The target was a NUDIX domain-containing protein from Micromonosporaceae.

Target sequence: MSGRADFRIAGVILVDVAGRLLLQLRDGNTRVDPHRWCLPGGHVEDGEDFLAAAHRELFEETGLEVEALDLFTRELLPSARFPGAVGEFAIFYAATGATDDDVVCGEGAAMRFVDPGTVAGLEFGAAYAVIVPRFLASKEYEALLSA

Starting minibinder: GPSEEEREIIRRVRELIRRMREILEANPDSPRLRRLAGAYIRFLENFLAQFEAGGDDYKLETILEIADVLAADVLREIEEIREEARR

All structures and binding outcomes here were computed, and none was measured.

The first mutant changed valine 69 to isoleucine and glutamate 80 to tyrosine, both in the binder's third helix. Val69 had grazed the target's Val130 and Arg134, while Glu80 had a salt bridge to its Lys139. Per the model, the pair probably left recognition of the target intact, and the starting design remained the baseline. Ile69 made only glancing contacts, and Tyr80 lay against Lys139, where packing may have made up for the lost charge pair.

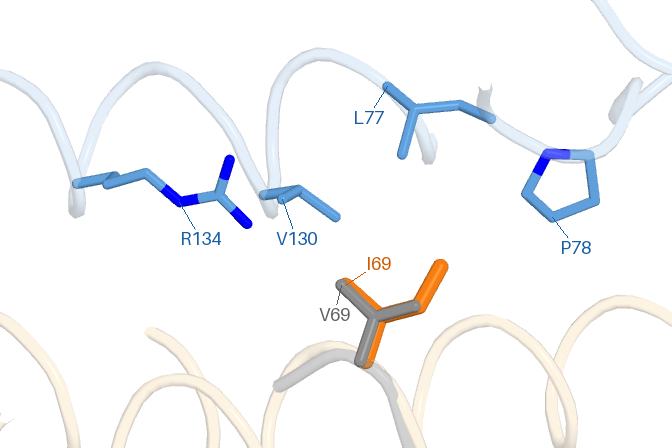
Valine 69 to isoleucine, with the old side chain gray, the new one orange, and target residues Leu77, Pro78, Val130 and Arg134 blue. Here and below, any dashes link polar atoms that lie close in one sampled model; only those that persist from model to model count as bonds in the text.

In helix 2, the next mutant changed leucine 36 to aspartate and phenylalanine 43 to methionine. Leu36 had rested on the target's Pro133, Arg134 and Ala137, and Phe43 on its Ala126 and Ala129. This likely made a far looser binder than the baseline, and the model could not place it reliably. Burying a carboxylate on a largely nonpolar surface is costly, as is trading a rigid ring for a flexible chain, so either could have been responsible.

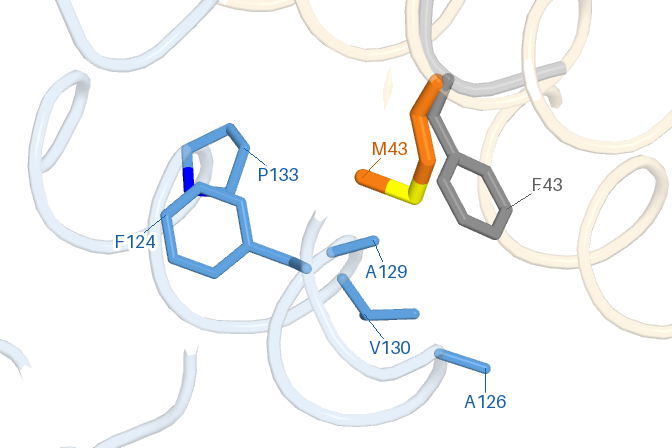
Phenylalanine 43 to methionine, overlaid on the baseline pose, with target residues Phe124, Ala126, Ala129, Val130 and Pro133.

Glutamate 80 to leucine and glutamate 84 to valine came together, late in helix 3. The first glutamate had paired with the target's Lys139, and the second had just brushed it. With these changes, the binder was expected to bind much less tightly. Neither new residue held a contact, and the binder's Tyr40 lost its packing on target Val130. Removing both acids near a lysine may have mattered, though losing Glu80 had been tolerated before.

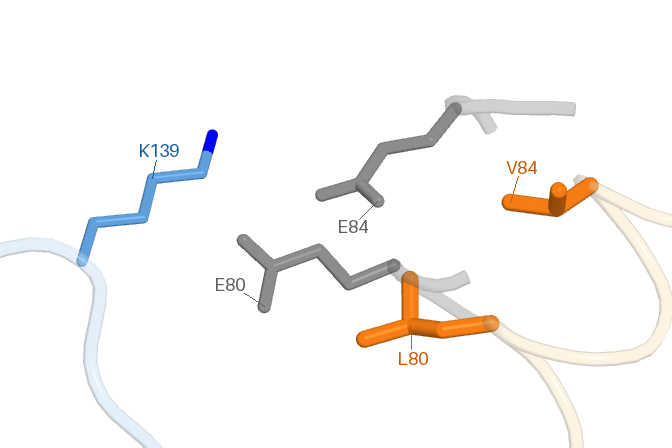
Glutamate 80 to leucine and glutamate 84 to valine, with the target's Lys139.

Another mutant combined tyrosine 58 to asparagine with glutamate 84 to arginine. From the loop before helix 3, Tyr58 had packed against the target's Asp33, Ala80 and Ala126, hydrogen bonding to Asp33 and the Ala126 backbone. Glu84 had only skimmed target Lys139. According to the model, recognition was probably badly impaired. Neither replacement engaged the target, and the binder's Leu36 and Lys59 lost contacts too. Asparagine was presumably too small to stand in for the ring, although Arg84 may have contributed.

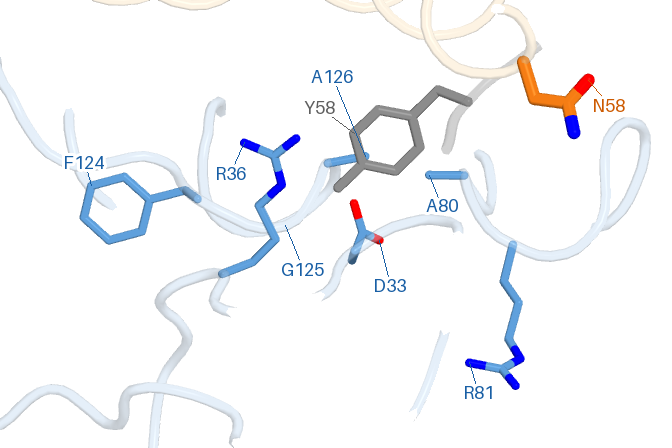
Tyrosine 58 to asparagine, among target residues including Asp33, Arg36, Ala80 and Ala126.

Threonine 62 to aspartate and isoleucine 66 to aspartate followed, in helix 3. Thr62 had lightly touched the target's Pro78, Ser79 and Pro83, and Ile66 had leaned on Pro78. The result was likely a much looser binder, for which no dependable pose emerged. Two carboxylates would plausibly give up water against this proline-rich stretch and get little in return.

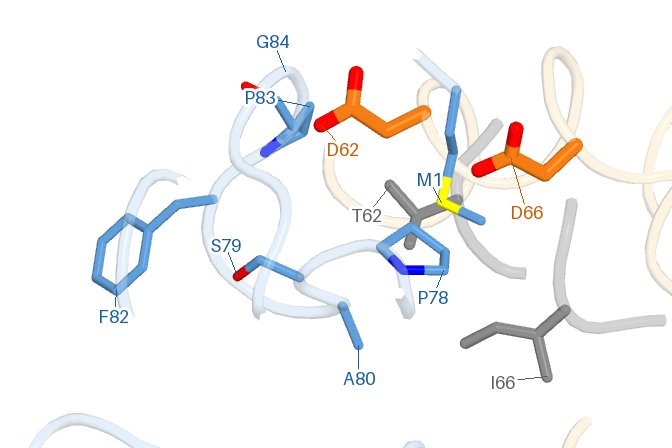
Threonine 62 to aspartate and isoleucine 66 to aspartate, overlaid on the baseline pose near target Pro78, Ser79 and Pro83.

Threonine 62 to glutamate was then paired with glutamate 80 to arginine, altering the same light contact and the salt bridge to target Lys139. Binding was expected to be far weaker. Glu62 packed against the target's Pro83, Arg80 found no lasting partner, and the binder's Arg32 picked up target Glu142. An acid at 62 again looked suspect, but the charge reversal at 80 could not be separated from it.

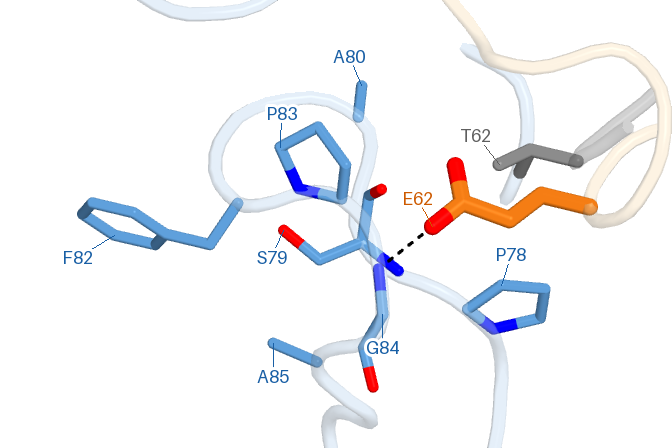
Threonine 62 to glutamate, with target residues including Pro78, Ser79, Phe82 and Pro83.

Arginine 42 to glutamate was also tried with threonine 62 to glutamate. Arg42, in helix 2, had lain on the target's Ala120 and hydrogen bonded to its backbone, while Thr62 had skirted target Pro78, Ser79 and Pro83. Per the model, this probably impaired recognition severely. Glu42 still touched Ala120 but lacked the hydrogen bond, and Glu62 met target Ala80. Both acids thus sat against alanines, which presumably did nothing to offset their charge.

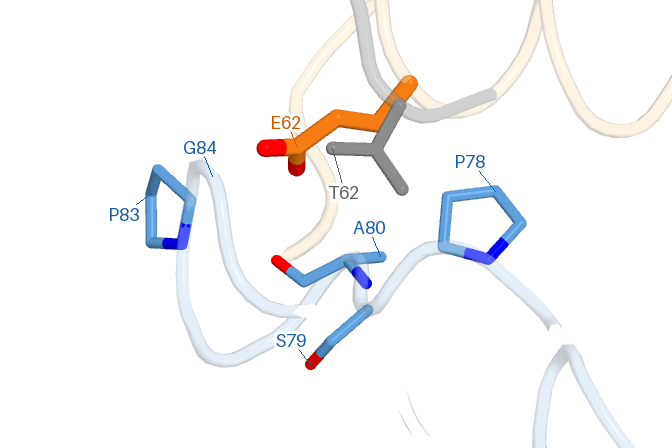
Threonine 62 to glutamate, beside the target's Pro78, Ser79, Ala80, Pro83 and Gly84.

Next came aspartate 57 to glutamate with glutamate 84 to arginine. Asp57, in the binder's loop, had formed a salt bridge with target Arg36, and Glu84 had been at the fringe of target Lys139. These changes likely gave a looser binder than the baseline. Glu57 kept the bridge but also came near the target's Asp33, and Arg84 had no stable contact. The extra methylene may have carried the acid into repulsion, though an arginine near Lys139 could also have hurt.

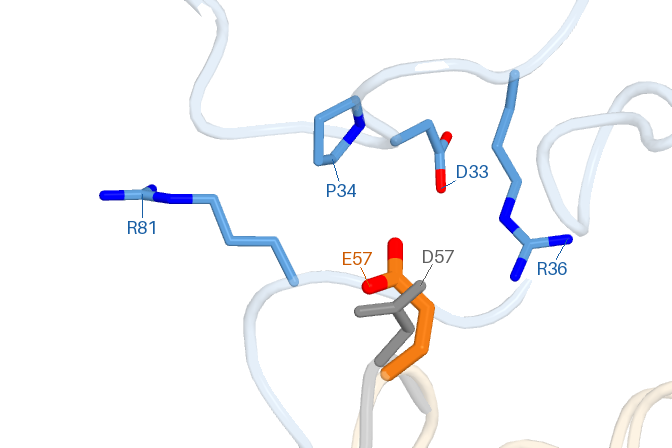
Aspartate 57 to glutamate, with the target's Asp33, Pro34, Arg36 and Arg81.

Arginine 42 to leucine and glutamate 80 to arginine replaced the residues that had bonded to the target's Ala120 backbone and Lys139, respectively. This mutant was expected to bind about as tightly as the baseline, which was still the starting design. Leu42 rested on Ala120 and Arg80 on Lys139. Neither polar interaction therefore seemed essential, which pointed toward Glu62 as the main problem in the earlier mutants that carried it.

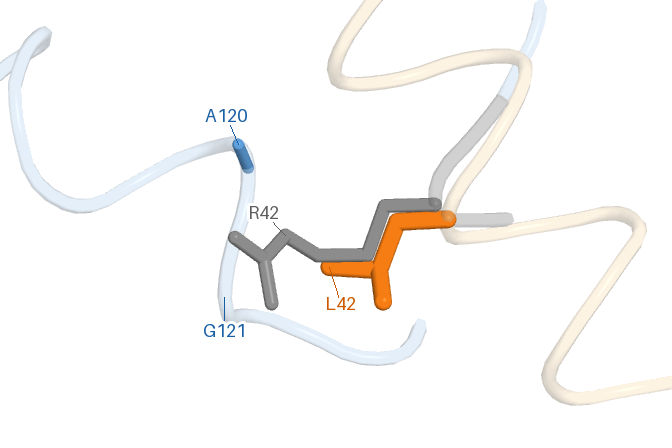
Arginine 42 to leucine, beside the target's Ala120 and Gly121.

The following mutant changed tyrosine 40 to phenylalanine and tyrosine 58 to arginine. Tyr40, in helix 2, had covered the target's Val130 and Pro133 and hydrogen bonded to the Val130 backbone. Tyr58 had nestled among target Asp33, Ala80 and Ala126. In the model, recognition probably suffered greatly, and the binder had no convincing placement. Phenylalanine lacks the hydroxyl for that backbone bond, and arginine, like asparagine, may have been a poor substitute for the ring at 58.

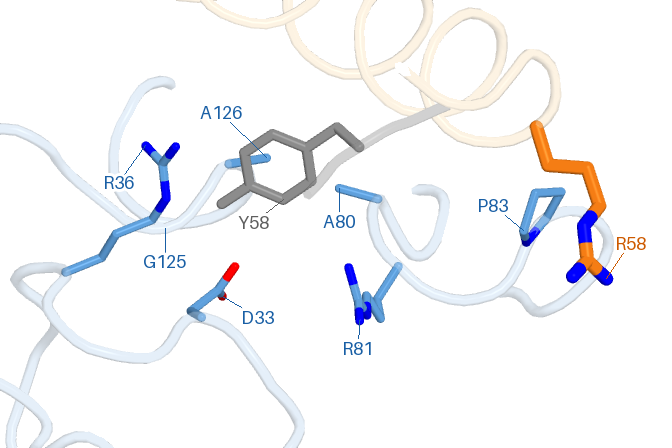
Tyrosine 58 to arginine, overlaid on the baseline pose near target Asp33, Arg36, Ala80 and Ala126.

Arginine 35 to tyrosine was combined with aspartate 56 to serine. Arg35, in helix 2, had hydrogen bonded to the backbone of target Leu136, whereas the loop residue Asp56 had no regular partner. The pair likely made a tighter binder, and it became the baseline. Tyr35 packed against Leu136, while Ser56 stayed unengaged. An aromatic face may have suited that nonpolar spot better than a charged group, but an indirect effect of Ser56 remained possible.

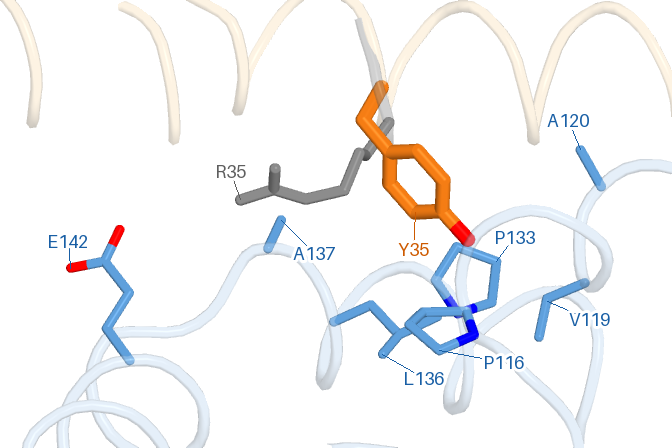
Arginine 35 to tyrosine, with target residues including Pro116, Val119, Pro133 and Leu136.

On that background came glutamine 50 to arginine and valine 69 to isoleucine. Gln50, in helix 2, had hydrogen bonded to the target's Glu123, and Val69 in this baseline had rested on its Val130. With both changes, the binder was expected to bind more tightly, and both were carried forward. Arg50 formed a salt bridge with Glu123 despite lying near target Arg36, while Ile69 only grazed the target. The new charge pair was the likelier cause, since Ile69 had earlier been part of a neutral mutant, but neither change was tested alone.

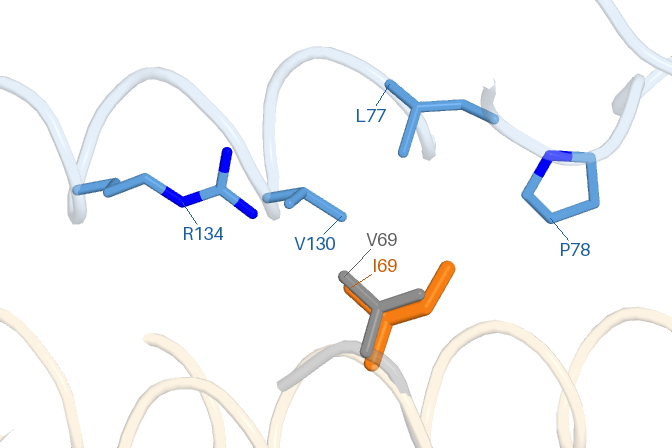
Valine 69 to isoleucine, with the target's Leu77, Pro78, Val130 and Arg134.

Tyrosine 35 to arginine was then joined to threonine 62 to glutamate. Tyr35 had sat on target Leu136, and Thr62 had brushed target Ser79 and Pro83. Per the model, recognition was probably much poorer. The binder shifted, with Arg35 bridging to the target's Glu142 and Glu62 to its Arg36. The binder's Leu36 and Ala39 came off target Pro133, while its Tyr40 and Phe43 gained contacts. The new salt bridges apparently did not repay the disturbed seating of helix 2.

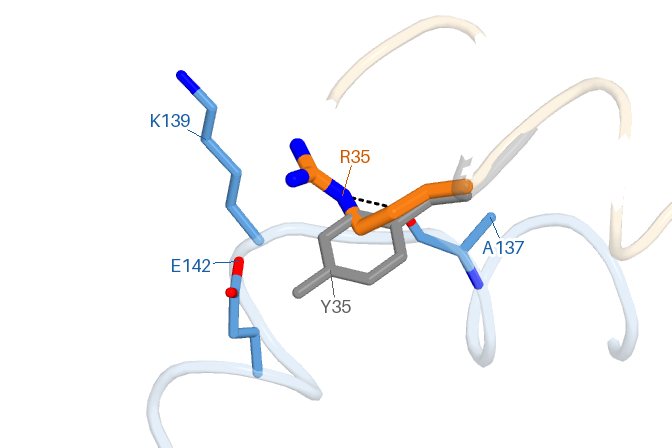
Tyrosine 35 to arginine, with the baseline binder overlaid on the mutant's pose, near target Ala137, Lys139 and Glu142.

Within helix 2, another mutant changed alanine 39 to valine and phenylalanine 47 to glutamine. Ala39 had fitted against the target's Ala120 and Pro133, and Phe47 had made no consistent contact. This likely produced a looser binder. Val39 additionally reached target Val119 and Phe124, and Gln47 hydrogen bonded to target Glu123, but the binder's Tyr58 stopped packing on target Asp33. The contacts did not clearly explain the drop, although valine may have crowded a close fit.

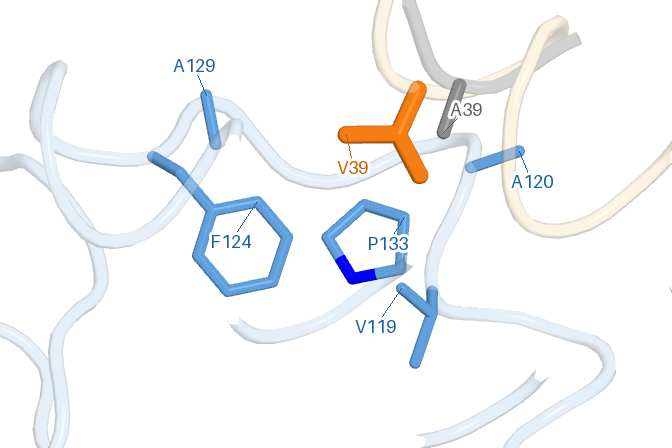
Alanine 39 to valine, among the target's Val119, Ala120, Phe124, Ala129 and Pro133.

Tyrosine 35 to arginine was also paired with aspartate 57 to threonine, replacing the ring on target Leu136 and the acid bridged to target Arg36. The binder was expected to bind less tightly. Arg35 contacted the target's Ala137 and paired with its Glu142, while Thr57 hydrogen bonded to its Arg36 and Glu123. The pose slid again, pulling binder Leu36 and Ala39 off target Pro133. Both shifted mutants carried Arg35, suggesting that on this background it drew the helix toward Glu142.

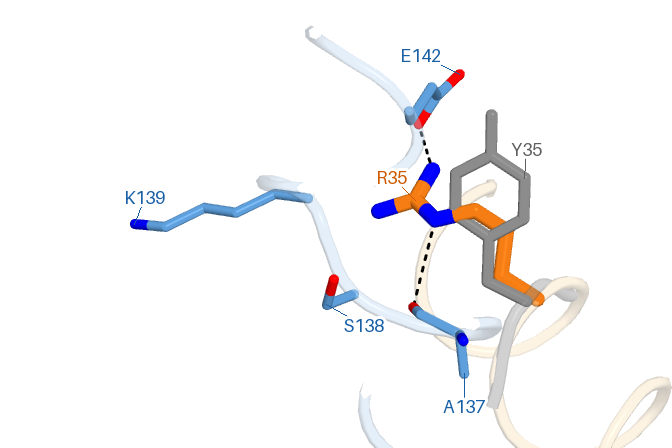
Tyrosine 35 to arginine, with the baseline binder overlaid on the mutant's pose, beside target Ala137, Ser138, Lys139 and Glu142.

Arginine 32 to methionine came with isoleucine 66 to valine. Arg32, in helix 2, had touched the target's Ala137 near the like charge of its Lys139, and Ile66 had skimmed its Pro78, Ala126 and Val130. By the model's estimate, recognition was probably sharply impaired. Met32 kept the Ala137 contact and Val66 the same faint ones. The binder's Leu36 lost target Arg134, while its Arg50, Tyr58 and Thr62 gained contacts. These modest differences did not account for so large a drop.

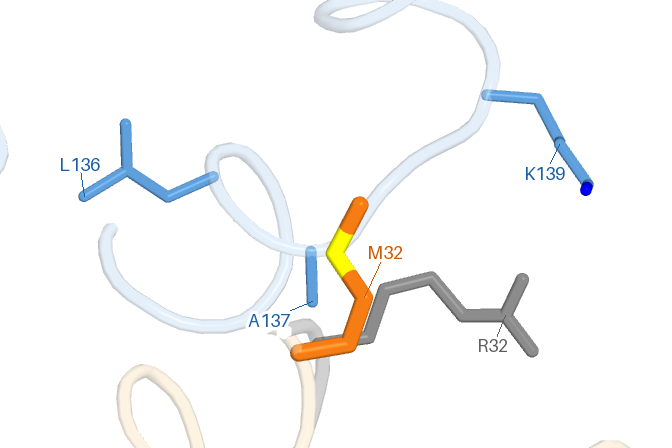
Arginine 32 to methionine, with the target's Leu136, Ala137 and Lys139.

The best design overall carried arginine 35 to tyrosine, glutamine 50 to arginine, aspartate 56 to serine and valine 69 to isoleucine. It was predicted to bind far better than the start, with a confidently modelled interface.

Final sequence: GPSEEEREIIRRVRELIRRMREILEANPDSPRLRYLAGAYIRFLENFLARFEAGGSDYKLETILEIADILAADVLREIEEIREEARR

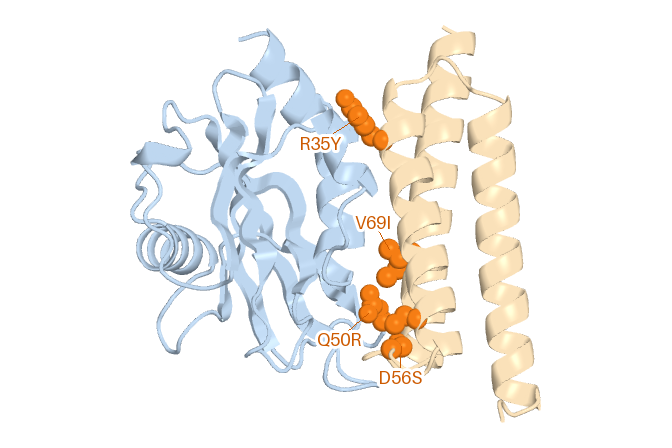
The whole final complex, with the target pale blue, the binder pale orange and the side chains that differ from the start as orange spheres.

Since changes always came in pairs, the preferences of single positions were inferences. The predictions favored a largely nonpolar face on binder helix 2: Tyr35 on target Leu136, Leu36 and a small Ala39 on target Pro133, Tyr40 bonded to the backbone of target Val130, and Phe43 over target Ala126 and Ala129. Beyond that face, they favored arginine at 50 for target Glu123, a short acid at 57 for target Arg36, and tyrosine at 58 between target Asp33, Ala80 and Ala126. In helix 3, Leu70 on target Val130 and Asp73 paired with target Arg134 were part of the interface but were never varied.

Binder positions 42 and 80 tolerated some substitutions. The predictions went against acids at 36, 66 and especially 62, and against losing the ring at 35 or 58. Mutants that replaced Arg32, Ile66 or Glu84 also fared poorly, for less clear reasons. Extra salt bridges and hydrogen bonds brought no predicted gain when helix 2 slipped from its seat on the target's Pro133.